# Exploring a nanobody interface with an anti-sigma factor antagonist

The target was an anti-sigma factor antagonist from Verrucomicrobiota: MKIEHDGTNLRVSEIGELNAVNASQFRDEVRAAMPRTPTSIEIDLTDTKFVDSSGLGALFALYKAANHSRDGVTLRLLNPRPPIQQLFELTQLHQLYEIARR

The starting binder was a nanobody (VHH): QVQLQESGGGLVQAGGSLRLSCAASGSLSSINIMGWYRQAPGKEREFVAGISVNGKAKYADSVKGRFTISRDNAKNTVYLQMNSLKPEDTAVYYCAVLDISPVGGDPDGYDVKPYWGQGTQVTVSS

Computed backbone of the complex, before any changes:
């Protein structure tokens, strides 16, 4: 997992899987790296092969943490593979995060 | 642990209106998103509209301006008002709930569980 800052913009990449084994660590590390007043948080799923309900829970926890610090934070899930994008759409998570290509 | 029951489907002529209802029973958490999906014959299930407990709603582009989602939190019921119906709206409409519950022993842990209704048929004749 790689975490990069550009001012108040956070980008997290090199995520292989988000599952019960690593979801809480992923959440805790990203939250610890989060600026006090983030402008955007982008989770790059280019390398992500699998997401389960624990992974979705971690993404919700980050959504909650980001909106607690300020209104209007841009939250994006980048480059999800088709099965994972379908999971986000069928679970309505695409209502909390914008799904995008970059 | 959550059961969903849709009602209000039926046959209507193009330009007509229908109102779908879906009641959630069982153990629904205080944090949830309720919504509607549809599936036409030979097509994949698609998102129609969703609404959070705070009343924030989102719509698919194909229904924006014609459909209105609302919810009654006291009854755990979600509604879809469908106006200006077109033959393309013909589908089985599914109620959906995303239930977001805390995980014991982790104050910032959440378990995210989707639930689906059995569906109600909407048929729009030309």
């Amino acid at each position: 997992m790689k975490i990069e800052h550009d001012g108040t913009n956070l980008r997290v990449s090199e995520i292989g899987e988000l599952n019960a084994v690593n979801a809480s660590q992923f959440r805790d590390e990203v939250r610890a790296a989060m600026p006090r007043t983030p402008t955007s948080i982008e989770i790059d799923l280019t390398d992500t092969k699998f997401v389960d309900s624990s992974g979705l829970g971690a993404l919700f926890a980050l959504y909650k943490a980001a909106n607690h610090s300020r209104d209007g934070v841009t939250l994006r899930l980048l480059n999800p593979r088709p099965p994972i994008q379908q999971l986000f759409e069928l679970t309505q998570l695409h209502q909390l995060y914008e799904i995008a290509r970059r | 642990q959550v059961q969903l029951q849709e009602s209000g489907g039926g046959l209507v002529q193009a330009g007509g209106s229908l109102r779908l209802s879906c009641a959630a029973s069982g153990s629904l958490s205080s944090i949830n998103i309720m919504g509607w999906y549809r599936q036409a014959p030979g097509k994949e299930r698609e998102f129609v509209a969703g609404i959070s407990v705070n009343g924030k709603a989102k719509y698919a582009d194909s229904v924006k301006g014609r459909f209105t989602i609302s919810r009654d939190n006291a009854k755990n019921t979600v509604y879809l008002q469908m106006n200006s119906l077109k033959p393309e709206d013909t589908a089985v409409y599914y109620c959906a709930v995303l239930d977001i519950s805390p995980v014991g022993g982790d104050p910032d842990g959440y378990d995210v569980k989707p639930y689906w209704g059995q569906g109600t048929q909407v048929t729009v004749s030309s």

The site was mostly helical. It included the target's hydrophobic L56, F60, L90 and L96, its polar T91, Q92 and Q95, and its basic R27, R31 and K64. All three nanobody CDR loops and several framework residues contacted it. Numbering is sequential along each chain, not by an antibody scheme.

Every structure here was predicted and every effect computed from the modelled interface, so nothing was measured. Each design was made from, and compared with, the best one so far, called the reference.

## CDR3 near F60 and the surface facing Q92

The first design carried Y110M. In CDR3, Y110 lay against the target's G57, F60, A61 and K64 and hydrogen-bonded to K64. The mutation was predicted to be strongly deleterious. No reliable binding pose emerged, perhaps because methionine supplied neither a broad ring nor a hydroxyl.

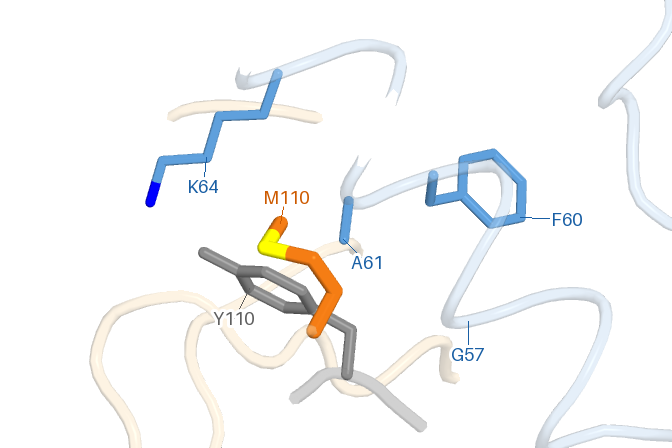
Y110M is shown with the old side chain in gray, the new one in orange, and target residues G57, F60, A61 and K64 in blue. Here and below, any dashes link polar atoms that lie close in one sampled model; the text follows the consensus of the predictions, so the two can differ.

G50I placed a branched side chain in CDR2, where glycine had only grazed the target's Q92 and Q95. The result was a large predicted loss. The nanobody could not be placed with confidence, suggesting that isoleucine needed more room than was available.

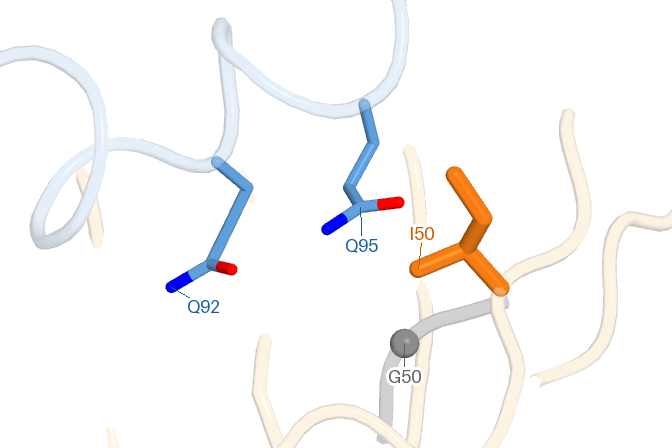
G50I is shown with target residues Q92 and Q95.

Y110L exchanged the tyrosine lying along the target's G57, F60, A61 and K64 for leucine. This design greatly underperformed in silico. Its pose was uncertain, and hydrophobic character alone apparently could not replace tyrosine's flat surface and hydrogen bond.

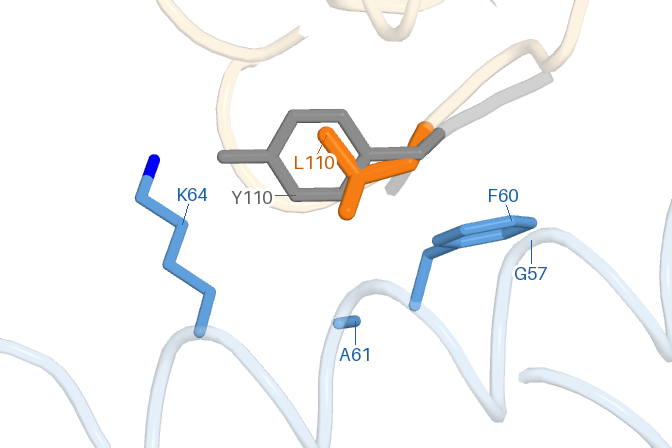
Y110L appears beside target residues G57, F60, A61 and K64.

D111P altered a CDR3 aspartate that had only marginal contact with the target's S53. It was expected to reduce affinity sharply, and no dependable complex was modelled. Proline restricts the backbone and lacks an amide hydrogen, so it may have distorted the loop between the binder's Y110 and V112.

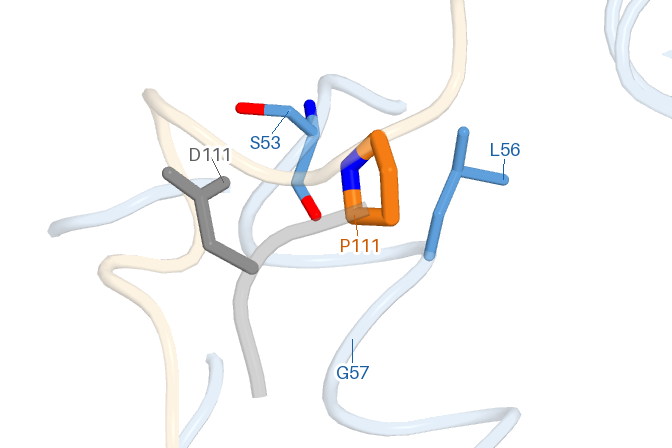
D111P is overlaid on the reference pose with target residues S53, L56 and G57.

G35E introduced an acidic side chain in CDR1, at a glycine that skimmed the target's Q92. The mutation was predicted to be very harmful. The binding mode became uncertain, possibly because glutamate forced bulk and an unpaired charge into a confined space.

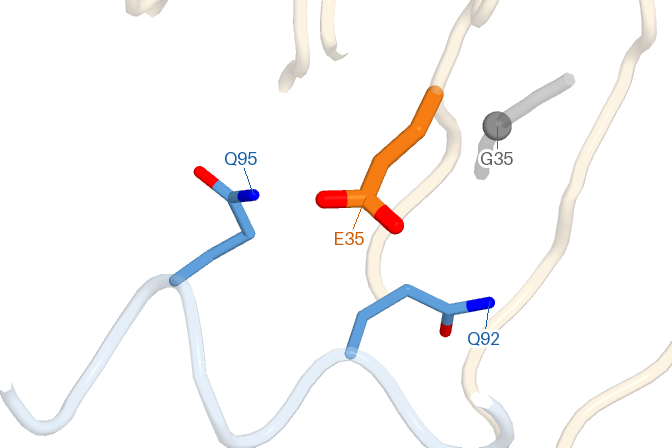
G35E is drawn with target residues Q92 and Q95.

Y110D put a carboxylate in place of the tyrosine that covered the target's G57, F60 and A61 and hydrogen-bonded to K64. A large predicted loss followed, with no trustworthy pose. Aspartate can pair with lysine, but it was probably too short and polar to cover this helix face.

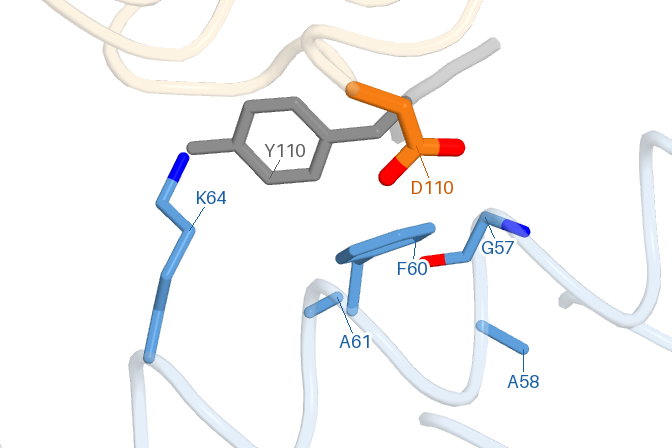
Y110D is shown with target residues G57, A58, F60, A61 and K64.

V112F enlarged a CDR3 valine that rested on the target's L56. The design underperformed the reference in silico by a wide margin. No convincing arrangement of the chains was found, and the ring may have been too large for the space that valine filled.

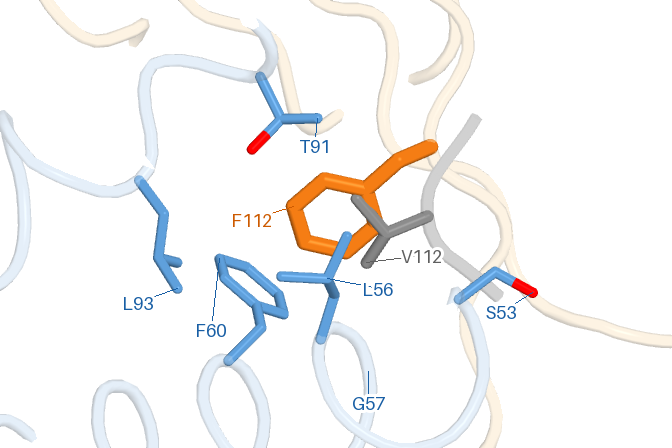
V112F appears with target residues S53, L56, G57, F60, T91 and L93.

Y110Q substituted a neutral amide for the tyrosine contacting the target's G57, F60, A61 and K64. It was predicted to be highly deleterious and left the pose unresolved. Since hydrophobic, acidic and neutral polar replacements had all fared poorly, the aromatic ring probably mattered, although no mutation separated its role from the hydroxyl's.

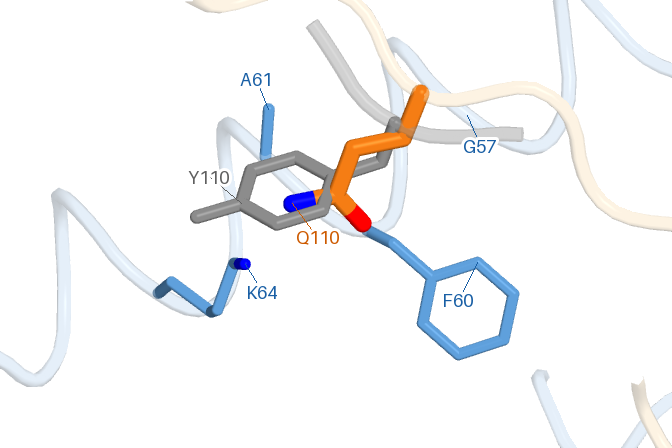
Y110Q is drawn beside target residues G57, F60, A61 and K64.

A96V added two methyl groups at the base of CDR3, where alanine had brushed the target's Q92. The mutation was expected to reduce affinity greatly. Valine packed against Q92, but the binder's Y37 lost its packing with the target's L90. The added bulk may have bought one contact by disturbing the fit nearby.

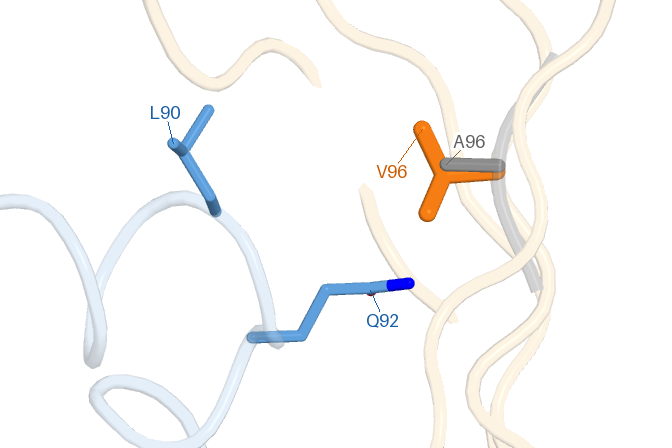
A96V is shown with target residues L90 and Q92.

G50A added a single methyl group to the glycine in faint contact with the target's Q92 and Q95. This gave a clear predicted loss, though a smaller one than G50I. Alanine made no consistent target contact, while the binder's I33 lost its backbone hydrogen bond to Q92 and its packing against the target's Q92 and L96. Even a methyl seemed enough to shift these surfaces.

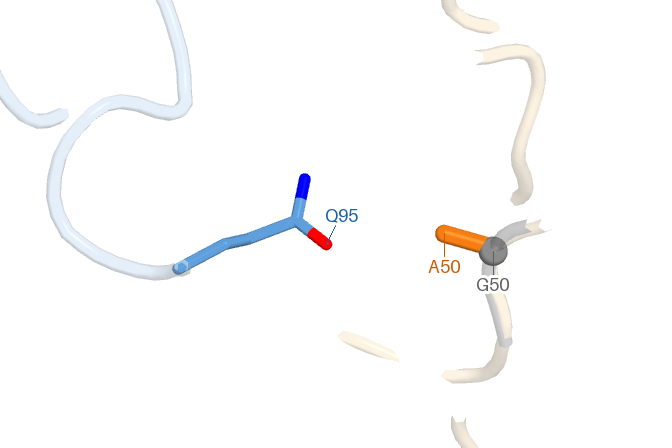
G50A is shown with target residue Q95, with the old binder overlaid on the new pose.

## The target segment from L90 to L96

With the starting nanobody still the reference, P114N replaced a CDR3 proline that sat against the target's T91. The mutation was predicted to be beneficial. Asparagine kept the T91 contact and added a hydrogen bond to the backbone of the target's L90. Proline cannot donate such a bond, which plausibly explained the gain. This design became the reference.

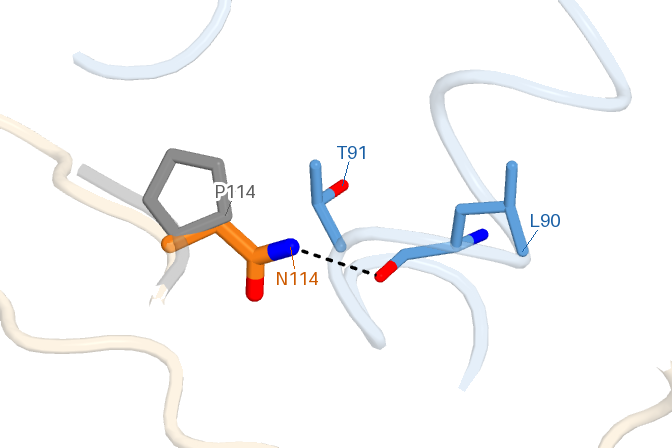
P114N is drawn with target residues L90 and T91.

On that background, G50R put a long, positively charged side chain where glycine had lightly touched the target's Q92 and Q95. It was predicted to be severely harmful. No reliable pose remained, consistent with crowding that arginine's flexibility could not relieve.

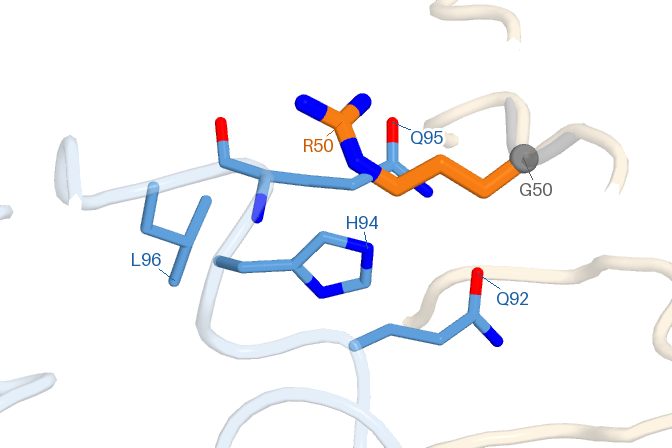
G50R is overlaid on the reference pose with target residues Q92, H94, Q95 and L96.

I33L moved a side-chain branch in CDR1. In the reference, I33 packed against the target's Q92, Q95 and L96 and made a backbone hydrogen bond to Q92. The design strongly outperformed the reference in silico. Leucine retained that bond and the packing against Q92 and L96. Elsewhere, the binder's I51 and A96 gained backbone hydrogen bonds to Q95 and Q92, respectively, and its K58 gained contact with the target's H94. Moving the branch away from the backbone may have let the surfaces settle closer. I33L joined P114N in the reference.

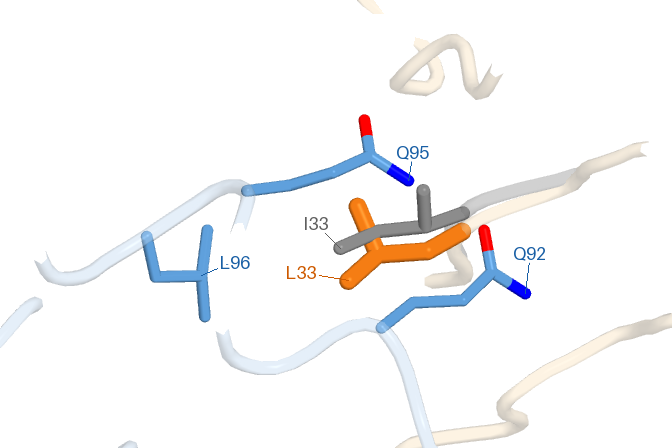
I33L appears with target residues Q92, Q95 and L96.

## The helix bearing L56 and F60

V112E brought a negative charge to the valine position, which now contacted the target's S53 as well as L56. Affinity was expected to fall steeply, and the complex could not be modelled confidently. Burying a carboxylate beside leucine is costly; together with V112F, this suggested a need for a compact, nonpolar side chain.

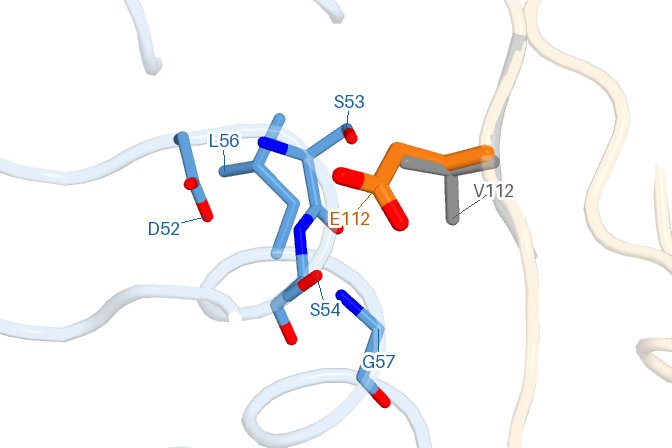
V112E is overlaid on the reference pose with target residues D52, S53, S54, L56 and G57.

V53W installed a large aromatic group in CDR2, where valine had no persistent contact with the target. It was expected to enhance affinity. Tryptophan reached the target's F60, Y63 and L96, probably covering hydrophobic surface beyond valine's reach. V53W was carried forward with I33L and P114N.

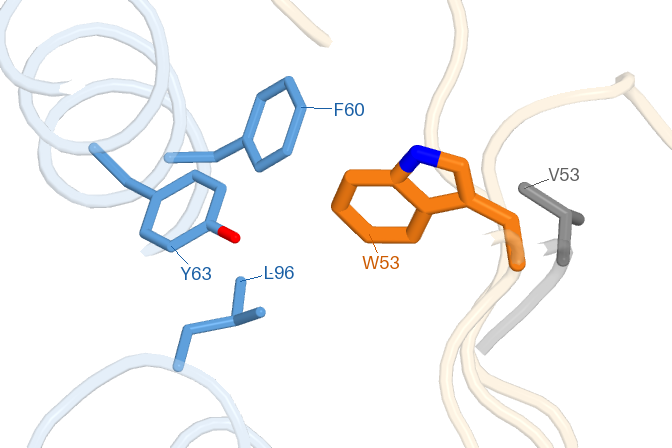
V53W is shown with target residues F60, Y63 and L96.

## CDR1 and CDR2 opposite Q95

G50Y introduced an aromatic ring at the CDR2 glycine, which in this reference just skimmed the target's Q95. The outcome was a large predicted loss, without a credible pose. Alanine, isoleucine, arginine and tyrosine differ widely in chemistry, so lack of space was the simplest shared explanation.

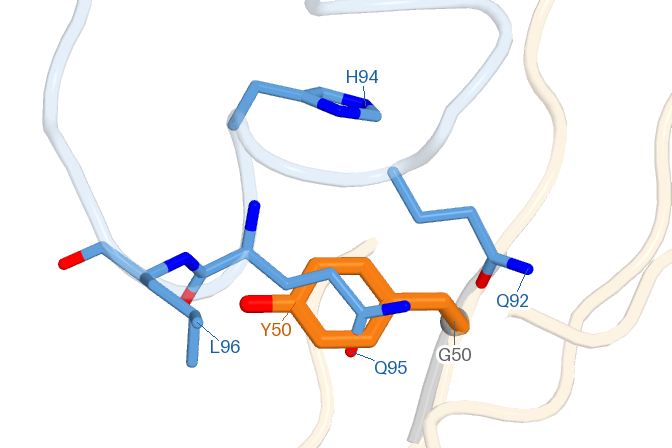
G50Y is overlaid on the reference pose with target residues Q92, H94, Q95 and L96.

L33N swapped leucine for a polar residue of similar shape. In this reference, L33 lay against the target's Q92, Q95 and L96, with a backbone hydrogen bond to Q92. The mutation was predicted to be strongly deleterious. Asparagine made only glancing contact with those residues. The binder's G35 also lost a backbone hydrogen bond to Q92, and its V112 no longer packed against the target's S53. Nonpolar packing at position 33 therefore appeared to help seat the wider interface.

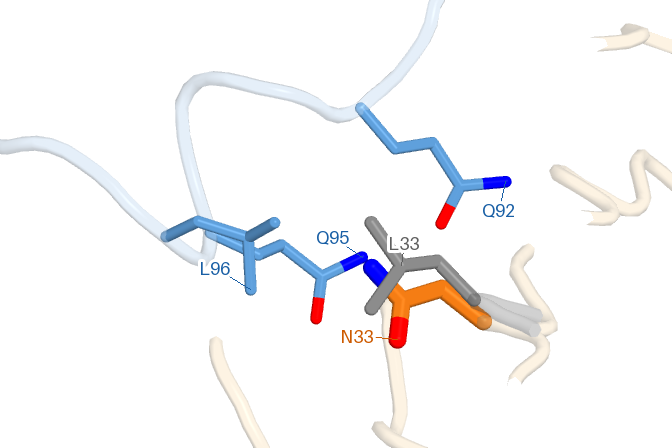
L33N is drawn with target residues Q92, Q95 and L96.

## The whole interface

The best design combined I33L, V53W and P114N. It far outperformed the starting nanobody in silico, and its interface was predicted with confidence.

Its sequence was: QVQLQESGGGLVQAGGSLRLSCAASGSLSSINLMGWYRQAPGKEREFVAGISWNGKAKYADSVKGRFTISRDNAKNTVYLQMNSLKPEDTAVYYCAVLDISPVGGDPDGYDVKNYWGQGTQVTVSS

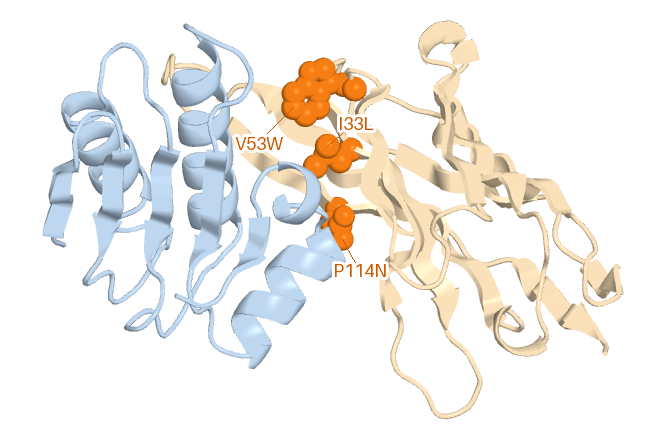
The final complex is shown with the target in pale blue, the binder in pale orange, and the side chains introduced by I33L, V53W and P114N as orange spheres.

The predictions favored a close fit around the target's Q92 and Q95, with backbone hydrogen bonds from the binder's L33, G35, I51 and A96. Leucine was preferred to isoleucine at position 33, while positions 35 and 50 did best as glycine and position 96 as alanine. Around the target's F60, they favored aromatic side chains, namely the binder's Y110 and W53. A compact, nonpolar V112 suited the target's L56, and N114 offered a hydrogen bond to the backbone of its L90.

Other modelled contacts were never tested by mutation. These included salt bridges from the binder's D106 and D108 to the target's R27 and R31, packing of its I31 and I100 against F60, and framework contacts through Y37, F47 and W116.

The predictions argued against added bulk at binder positions 35, 50 and 96, asparagine at 33, nonaromatic replacements at 110, proline at 111, and a large or charged residue at 112. They favored keeping the tight regions small and placing a large side chain where it could reach uncovered hydrophobic surface.